A nanobody against a DUF3263 domain-containing protein

An aspartate stands at the start of a loop in the target, a DUF3263 domain-containing protein from Actinomycetes. Flanked by leucines, it follows the acidic end of a helix, so that negative charge and hydrophobic surface lie side by side.

Target sequence: MALSQLDLAVLAVERRTFRRRGEKEQAVRDELDLSATRYYQRLNALLDDPEALAADPVLVGRLRRLRDERTAGRDLDVGPAPRGQRDDRQDPPG

Starting nanobody (VHH) sequence: EVQLVESGGGLVQAGGSLRLSCAASGRTFSIAAMGWFRQAPGKERTFVARILFKNSLTYYADSVKGRFTISRDNAKNTVYLQMNSLKPEDTAIYYCAARDRGTPNREYGYWGQGTQVTVSS

Computed backbone of the complex, before any changes:
Amino acid sequence: MALSQLDLAVLAVERRTFRRRGEKEQAVRDELDLSATRYYQRLNALLDDPEALAADPVLVGRLRRLRDERTAGRDLDVGPAPRGQRDDRQDPPG
Amino acid sequence: EVQLVESGGGLVQAGGSLRLSCAASGRTFSIAAMGWFRQAPGKERTFVARILFKNSLTYYADSVKGRFTISRDNAKNTVYLQMNSLKPEDTAIYYCAARDRGTPNREYGYWGQGTQVTVSS
Repeated sequence: MALSQLDLAVLAVERRTFRRRGEKEQAVRDELDLSATRYYQRLNALLDDPEALAADPVLVGRLRRLRDERTAGRDLDVGPAPRGQRDDRQDPPG
Repeated sequence: EVQLVESGGGLVQAGGSLRLSCAASGRTFSIAAMGWFRQAPGKERTFVARILFKNSLTYYADSVKGRFTISRDNAKNTVYLQMNSLKPEDTAIYYCAARDRGTPNREYGYWGQGTQVTVSS
């Protein structure tokens, strides 16, 4: 299956460098209209999509490795959104 | 301020198509998103579709995915809703709405007057 417009936008966000804590999550909210929780849920699912790997093998490969290292208990610069009961009510649709 | 004017509503048979238009005027440079909502008699207004102005990302309610398409004319401040494969349950007043850059992402501060869509079986 081809990647959706939103999937491509998520990959584009992951290609960017964010210098400050929270800057990425603010950009996601402002540019994609997604809560951090929904964004990271989407990203995690996208990383397992063969079409995402085909579209950007270097990026997706690196992100998969970072995810695997976090599951093994290592600290990573690319962390998930805080888990919990945040802004899940803000995700599309409306 | 921003004014929104809908057009294109009407009566159509089930399975048919309609195209709604929403023309925005006034201080349109601050618009971050525009969308469509609908309200059947006695029901709450519900989300149908929206388009983000920065990147043209679109979002749809599950009940209309694959049948409705929201789009924007970049040369005009106009947003469209192409509605295909219409069903009687799509019968409602359809409202265009716009959201400013500085408002919460679910708040729409500008609303049109609504246009009636009636789908007969």

Numbering is sequential along each chain and follows no antibody scheme. All structures and binding effects here are computed, not measured.

In the starting model, the binder's Arg50 and Arg99 form salt bridges with that aspartate, Asp33. Along the binder's CDR2, Lys54 and Asn55 engage target Glu31, while Leu52, Leu57 and Tyr59 cover nearby target leucines. Each step alters the current lead, the best design so far, and is judged against it.

Step 1. Y59T in CDR2 is paired with R99H in CDR3. In silico, affinity declines sharply relative to the starting design. Binder Tyr59 hydrogen-bonds to the backbone of target Leu32 and rests on Leu34, while binder Arg99 pairs with target Asp33. The variant has no reliable bound model. Threonine probably lacks the reach of tyrosine, and histidine the charge of arginine, but their effects cannot be separated. Neither is kept.

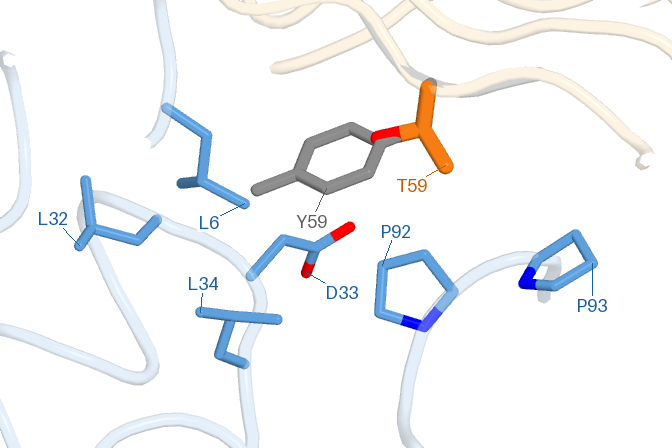
Y59T laid onto the earlier pose near target Leu32 and Leu34, with the old side chain gray, the new one orange and target residues blue. Here and below, any dashes link polar atoms that lie close in one sampled model; the discussion ignores those that don't recur across predictions.

Step 2. For L52V in CDR2, predicted binding shows no clear movement. Binder Leu52 lies against target Leu32 and Asp33; the shorter valine meets Glu31 and Asp33 in a shifted pose. Binder Arg50 settles against target Asp33, and binder Arg99 gains bonds to target Asp30 and the Arg29 backbone. The rearrangement may offset the lost bulk, and the starting design remains the current lead.

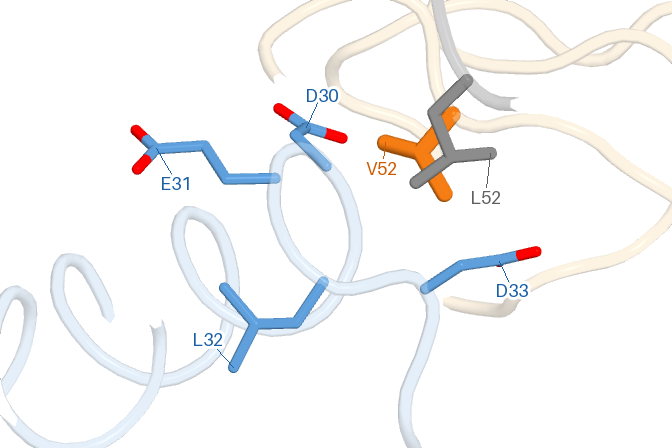
L52V beside target Glu31, Leu32 and Asp33.

Step 3. R99Y and R106N both alter CDR3. Set against the current lead, the variant's predicted affinity comes out far behind. Binder Arg99 has a salt bridge to target Asp33, whereas binder Arg106 only grazes target Gln90. Losing the charge pair is the likelier cause, but the substitutions come together and yield no dependable pose. Both are dropped.

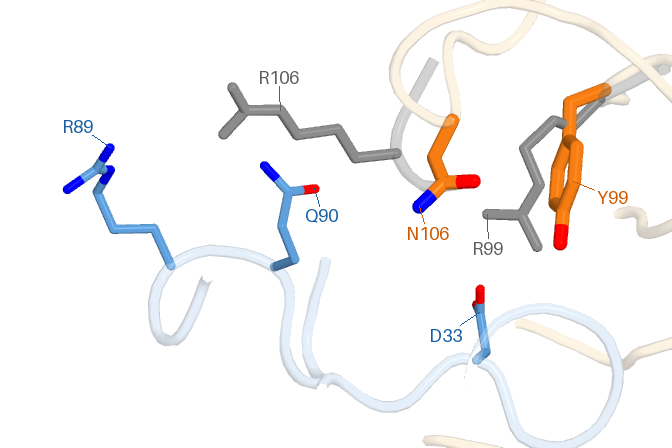
R99Y and R106N laid onto the earlier pose, with target Asp33, Arg89 and Gln90.

Step 4. L52V returns with R106L in CDR3, and the pair is expected to leave the nanobody better able to bind. Where binder Arg106 hardly reached the target, Leu106 nestles among target Arg29, Asp33, Leu34, Ser35 and Pro92. The pose shifts, binder Val52 again meets target Glu31 and Asp33, and binder Arg50, Arg99 and framework Phe37 gain contacts. Since L52V alone is neutral, burial of the new leucine probably supplies the gain, perhaps helped by the valine. Both substitutions enter the current lead.

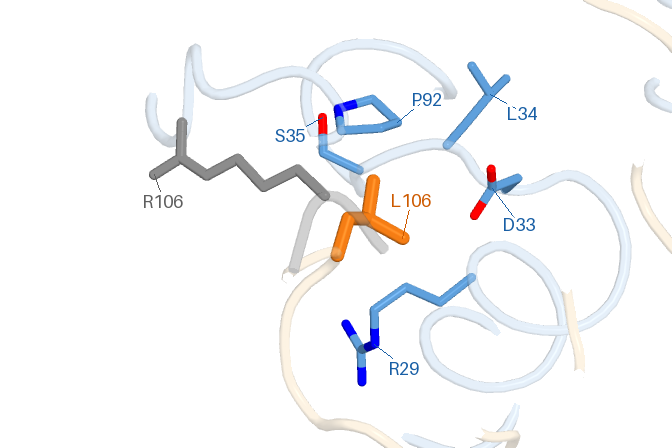
R106L, with the old binder laid onto the new pose, among target Arg29, Asp33, Leu34, Ser35 and Pro92.

Step 5. With Y108M in CDR3, computed affinity falls far below that of the current lead. Binder Tyr108 hydrogen-bonds to target Asp33 and lies against Pro93. Flexible methionine offers neither a hydroxyl nor a flat ring to set against proline, which may be why no convincing complex emerges. Tyrosine stays.

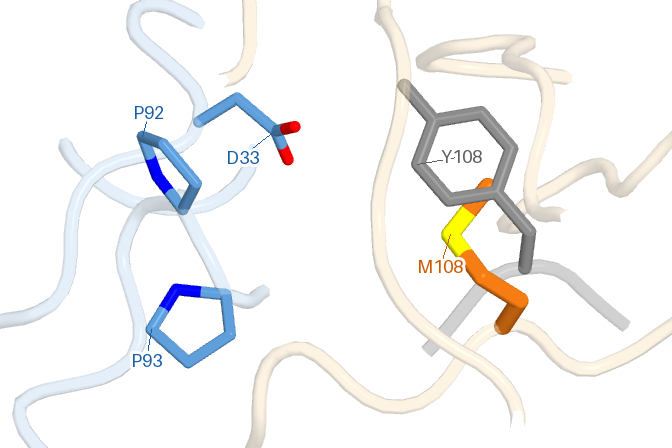
Y108M near target Asp33, Pro92 and Pro93.

Step 6. For R99G with E107T, both in CDR3, the direction of predicted binding is steeply downward. In the current lead, binder Arg99 bridges target Asp30 and Asp33 and hydrogen-bonds to the Arg29 backbone, while binder Glu107 has no lasting partner. The variant cannot be placed reliably and is discarded. Suspicion falls on the missing arginine, although this pair cannot establish that.

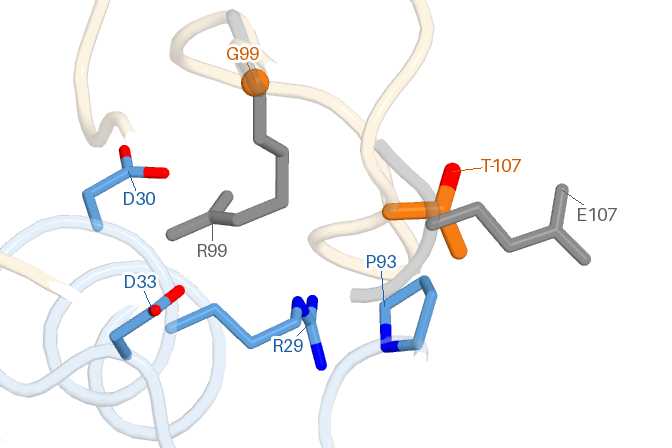
R99G and E107T laid onto the earlier pose, with target Arg29, Asp30, Asp33 and Pro93.

Step 7. R50F in CDR2 accompanies G102N in CDR3, and modelled affinity comes out far behind the current lead. Binder Arg50 holds target Asp33 by both carboxylate and backbone, and the backbone of binder Gly102 bonds to target Asp30. Phenylalanine cannot make arginine's polar bonds, and asparagine may strain a turn suited to glycine. Either could explain the lack of a credible pose, and neither is retained.

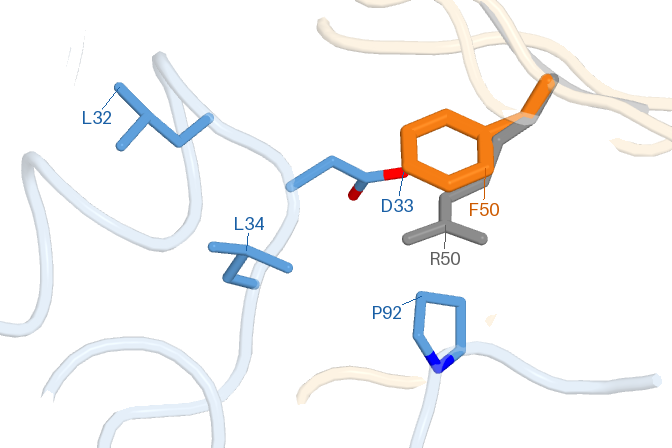
R50F laid onto the earlier pose beside target Leu32, Asp33 and Leu34.

Step 8. N55G in CDR2 and Y108W in CDR3 are predicted to leave the nanobody less able to bind. Binder Asn55 hydrogen-bonds to the backbone of target Glu31, a residue that glycine merely brushes. Binder Trp108 trades tyrosine's contacts with target Asp33 and Pro93 for packing and a hydrogen bond at Gly94. Binder Arg99 also loses target Arg29 and Asp30, and binder Phe37 loses target Pro93. Either substitution may cause this loosening, and both are set aside.

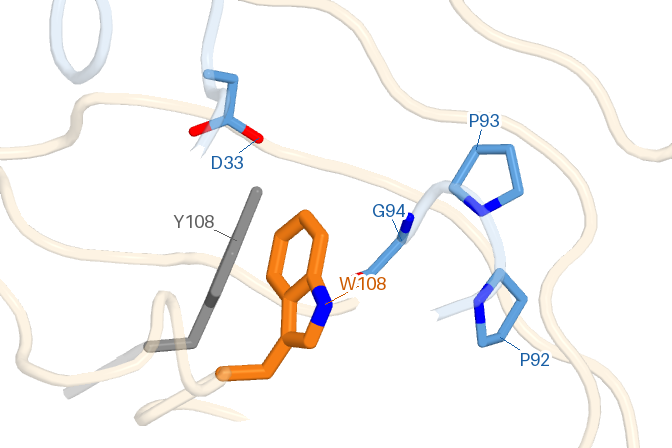
Y108W with target Asp33, Pro93 and Gly94.

Step 9. R99G is made alone, and in silico affinity drops steeply. Glycine removes the side chain that links the binder's CDR3 to target Arg29, Asp30 and Asp33, leaving no trustworthy pose. This substitution is enough to account for step 6, and suggests that the acidic patch needs a long, positive partner. Arginine is retained.

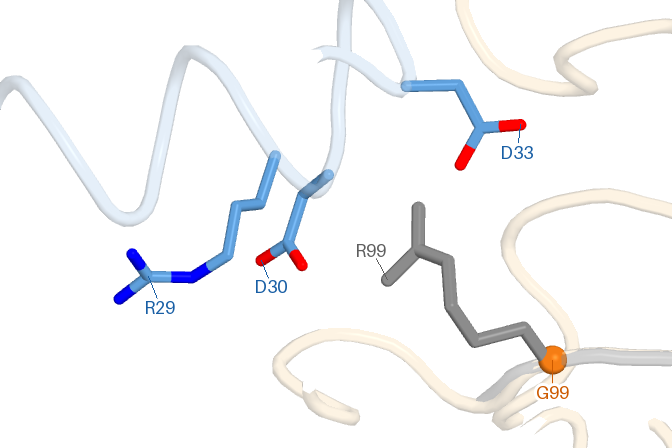
R99G laid onto the earlier pose, facing target Arg29, Asp30 and Asp33.

Step 10. L57Y in CDR2 sends predicted binding sharply downward. Binder Leu57 fits against Gln5, Leu6 and Leu32 on the target's helices. Tyrosine is longer, flatter and polar at its tip, and may be unable to use this compact patch. No bound arrangement is modelled with confidence, and leucine stays.

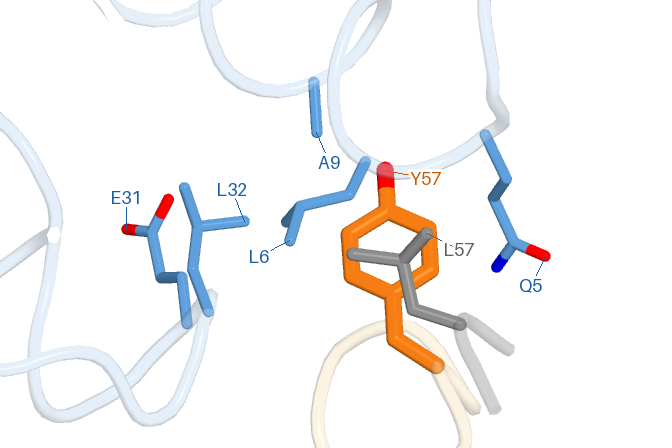
L57Y beside target Gln5, Leu6 and Leu32.

Step 11. With P104K in CDR3, predicted affinity comes out ahead of the current lead. The backbone of binder Pro104 hydrogen-bonds to target Arg29; lysine gives up that bond and brings a like charge close to the arginine. Binder Phe37 also loses its contact with target Pro93. These changes look unfavorable and do not explain the gain. P104K is carried forward.

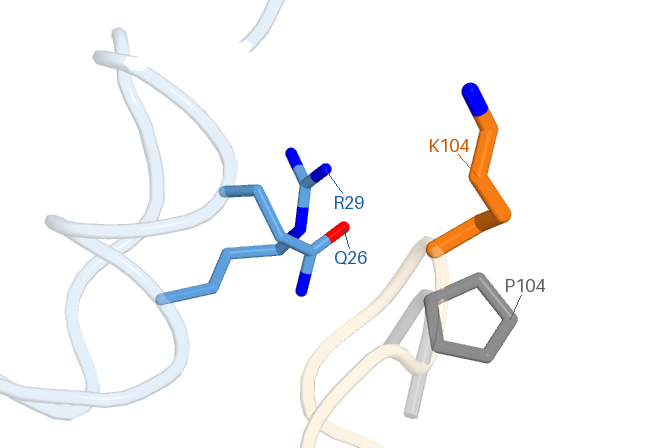
P104K near target Gln26 and Arg29.

Step 12. L57Y, now on the Lys104 background, is expected to leave the nanobody far less able to bind. Binder Leu57 still sits against target Gln5, Leu6 and Leu32, and tyrosine again gives no reliable complex. The repetition supports a local problem of fit, and the current lead is unchanged.

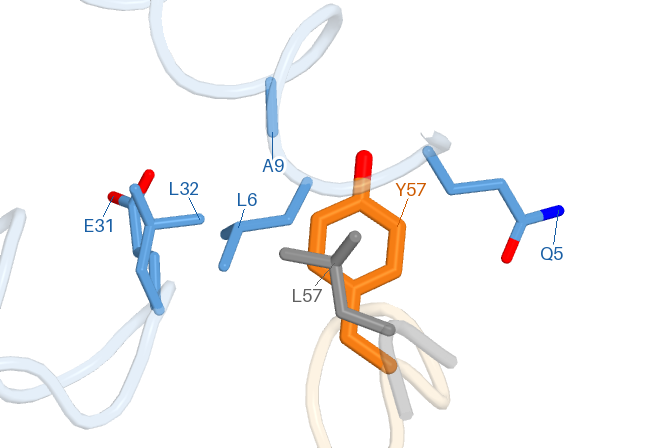
L57Y among target Gln5, Leu6, Ala9, Glu31 and Leu32.

Step 13. A32S in CDR1 is combined with R50Q in CDR2, and computed affinity declines greatly. Binder Ala32 only skims target Asp30, while binder Arg50 is closely engaged with target Asp33. Glutamine can donate hydrogen bonds but cannot form a salt bridge. Lost charge would fit both this result and step 7, although neither isolates position 50. The variant has no dependable pose and is dropped.

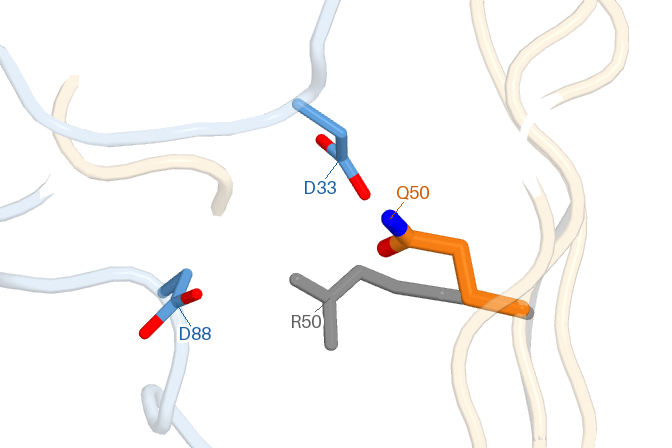
R50Q laid onto the earlier pose, with target Asp33 and Asp88.

Step 14. For K54G in CDR2 with T103S in CDR3, predicted binding moves downward. Binder Lys54 lies along target Glu31, and glycine keeps no stable contact. Binder Ser103 preserves threonine's backbone hydrogen bonds to target Gln26 and Arg29, and binder Leu106 picks up target Pro92. The lost lysine contact is the more plausible cost. Neither substitution is kept.

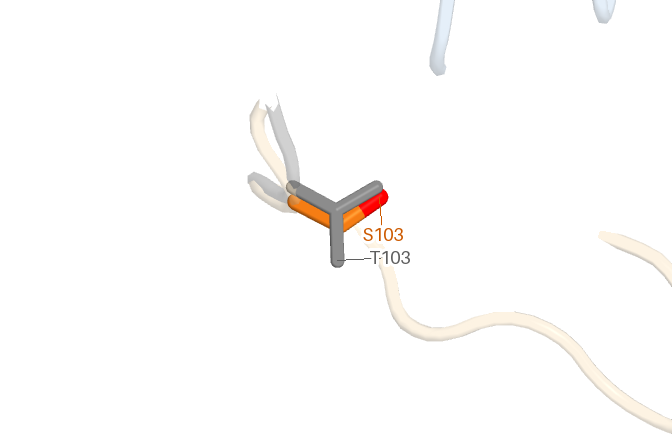
T103S, with no target residue close enough to be drawn.

Step 15. With T103S alone, modelled affinity comes out even with the current lead. Binder position 103 bonds to target Gln26 and Arg29 through its backbone, so threonine's methyl group appears dispensable. This points to K54G as the source of the decline in step 14. The current lead keeps threonine.

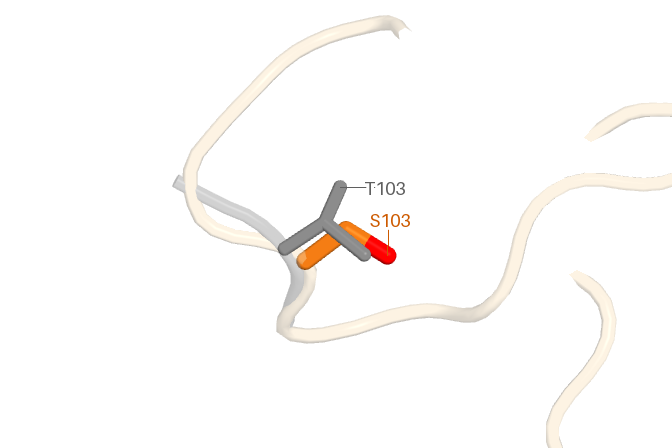
Close-up of T103S, without any target residue in drawing range.

Step 16. A33T in CDR1 is predicted to leave the nanobody better able to bind. Binder Ala33 scarcely reaches target Asp33, whereas threonine presses against it and forms a hydrogen bond. Binder Tyr108 meanwhile loses its own bond to that aspartate. A short hydroxyl-bearing side chain seems to take over the role while adding close packing. A33T joins the current lead.

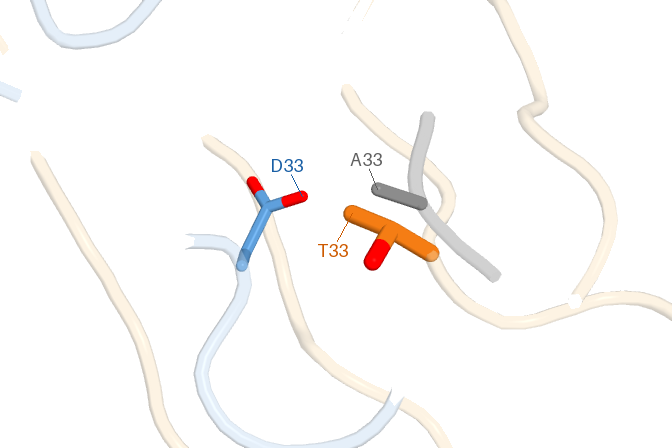
The binder's A33T beside target Asp33.

Step 17. With R101K in CDR3, in silico affinity is on par with the current lead. Arginine and lysine both lean against target Asp30, so a long, positive side chain apparently serves here with or without a guanidinium group. The substitution is not adopted.

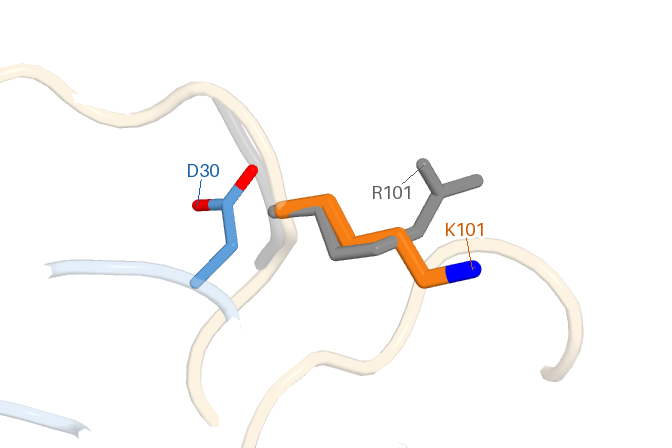
R101K next to target Asp30.

Step 18. For S56G in CDR2, predicted binding stays about level. The backbone hydrogen bond from binder Ser56 to target Gln5 gives way to a glancing contact, which suggests that the bond contributes little overall. Serine remains.

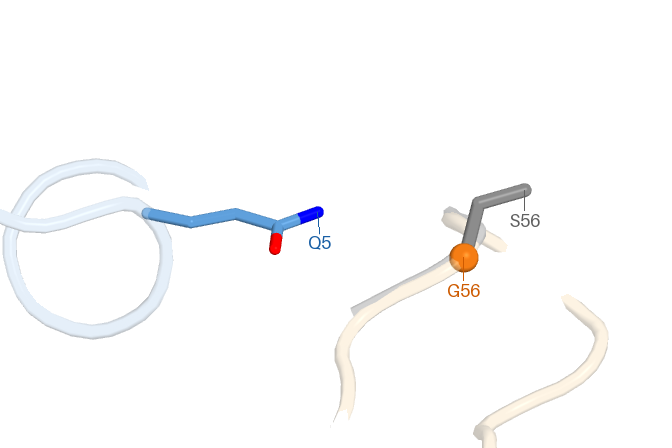
S56G next to target Gln5.

The best design overall is that of step 16, carrying A33T, L52V, P104K and R106L. It is predicted to bind far better than the starting nanobody, and its interface is modelled with moderate confidence.

Final sequence: EVQLVESGGGLVQAGGSLRLSCAASGRTFSIATMGWFRQAPGKERTFVARIVFKNSLTYYADSVKGRFTISRDNAKNTVYLQMNSLKPEDTAIYYCAARDRGTKNLEYGYWGQGTQVTVSS

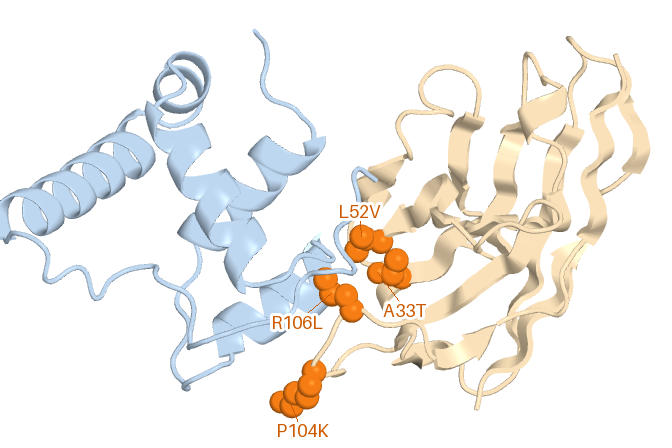
The whole final complex, with the target pale blue, the binder pale orange and side chains that differ from the start as orange spheres.

The predictions favor a binder that surrounds target Asp33 with positive charge and hydrogen-bond donors: arginine at binder positions 50 and 99, and threonine at 33. The evidence is direct for Arg99 and Thr33, while that for Arg50 rests on paired substitutions.

Around this polar center, they favor close-fitting hydrophobic side chains. Binder Leu57 suits the patch at target Leu6 and Leu32, and binder Leu106 appears to suit the target loop from Asp33 to Ser35. Tyrosine is preferred to methionine or tryptophan at binder position 108, at least before Thr33 is present, and lysine to proline at 104, for reasons that remain unclear. The binder's Lys54, Asn55, Tyr59 and Gly102 seem worth preserving, though none is varied alone. Its positions 52, 56, 101 and 103 tolerate the modest changes tried.

The predictions weigh against removing the positive charges that face target Asp33, placing a bulky ring at binder position 57, and probably against cutting the side chains that meet target Glu31 back to glycine.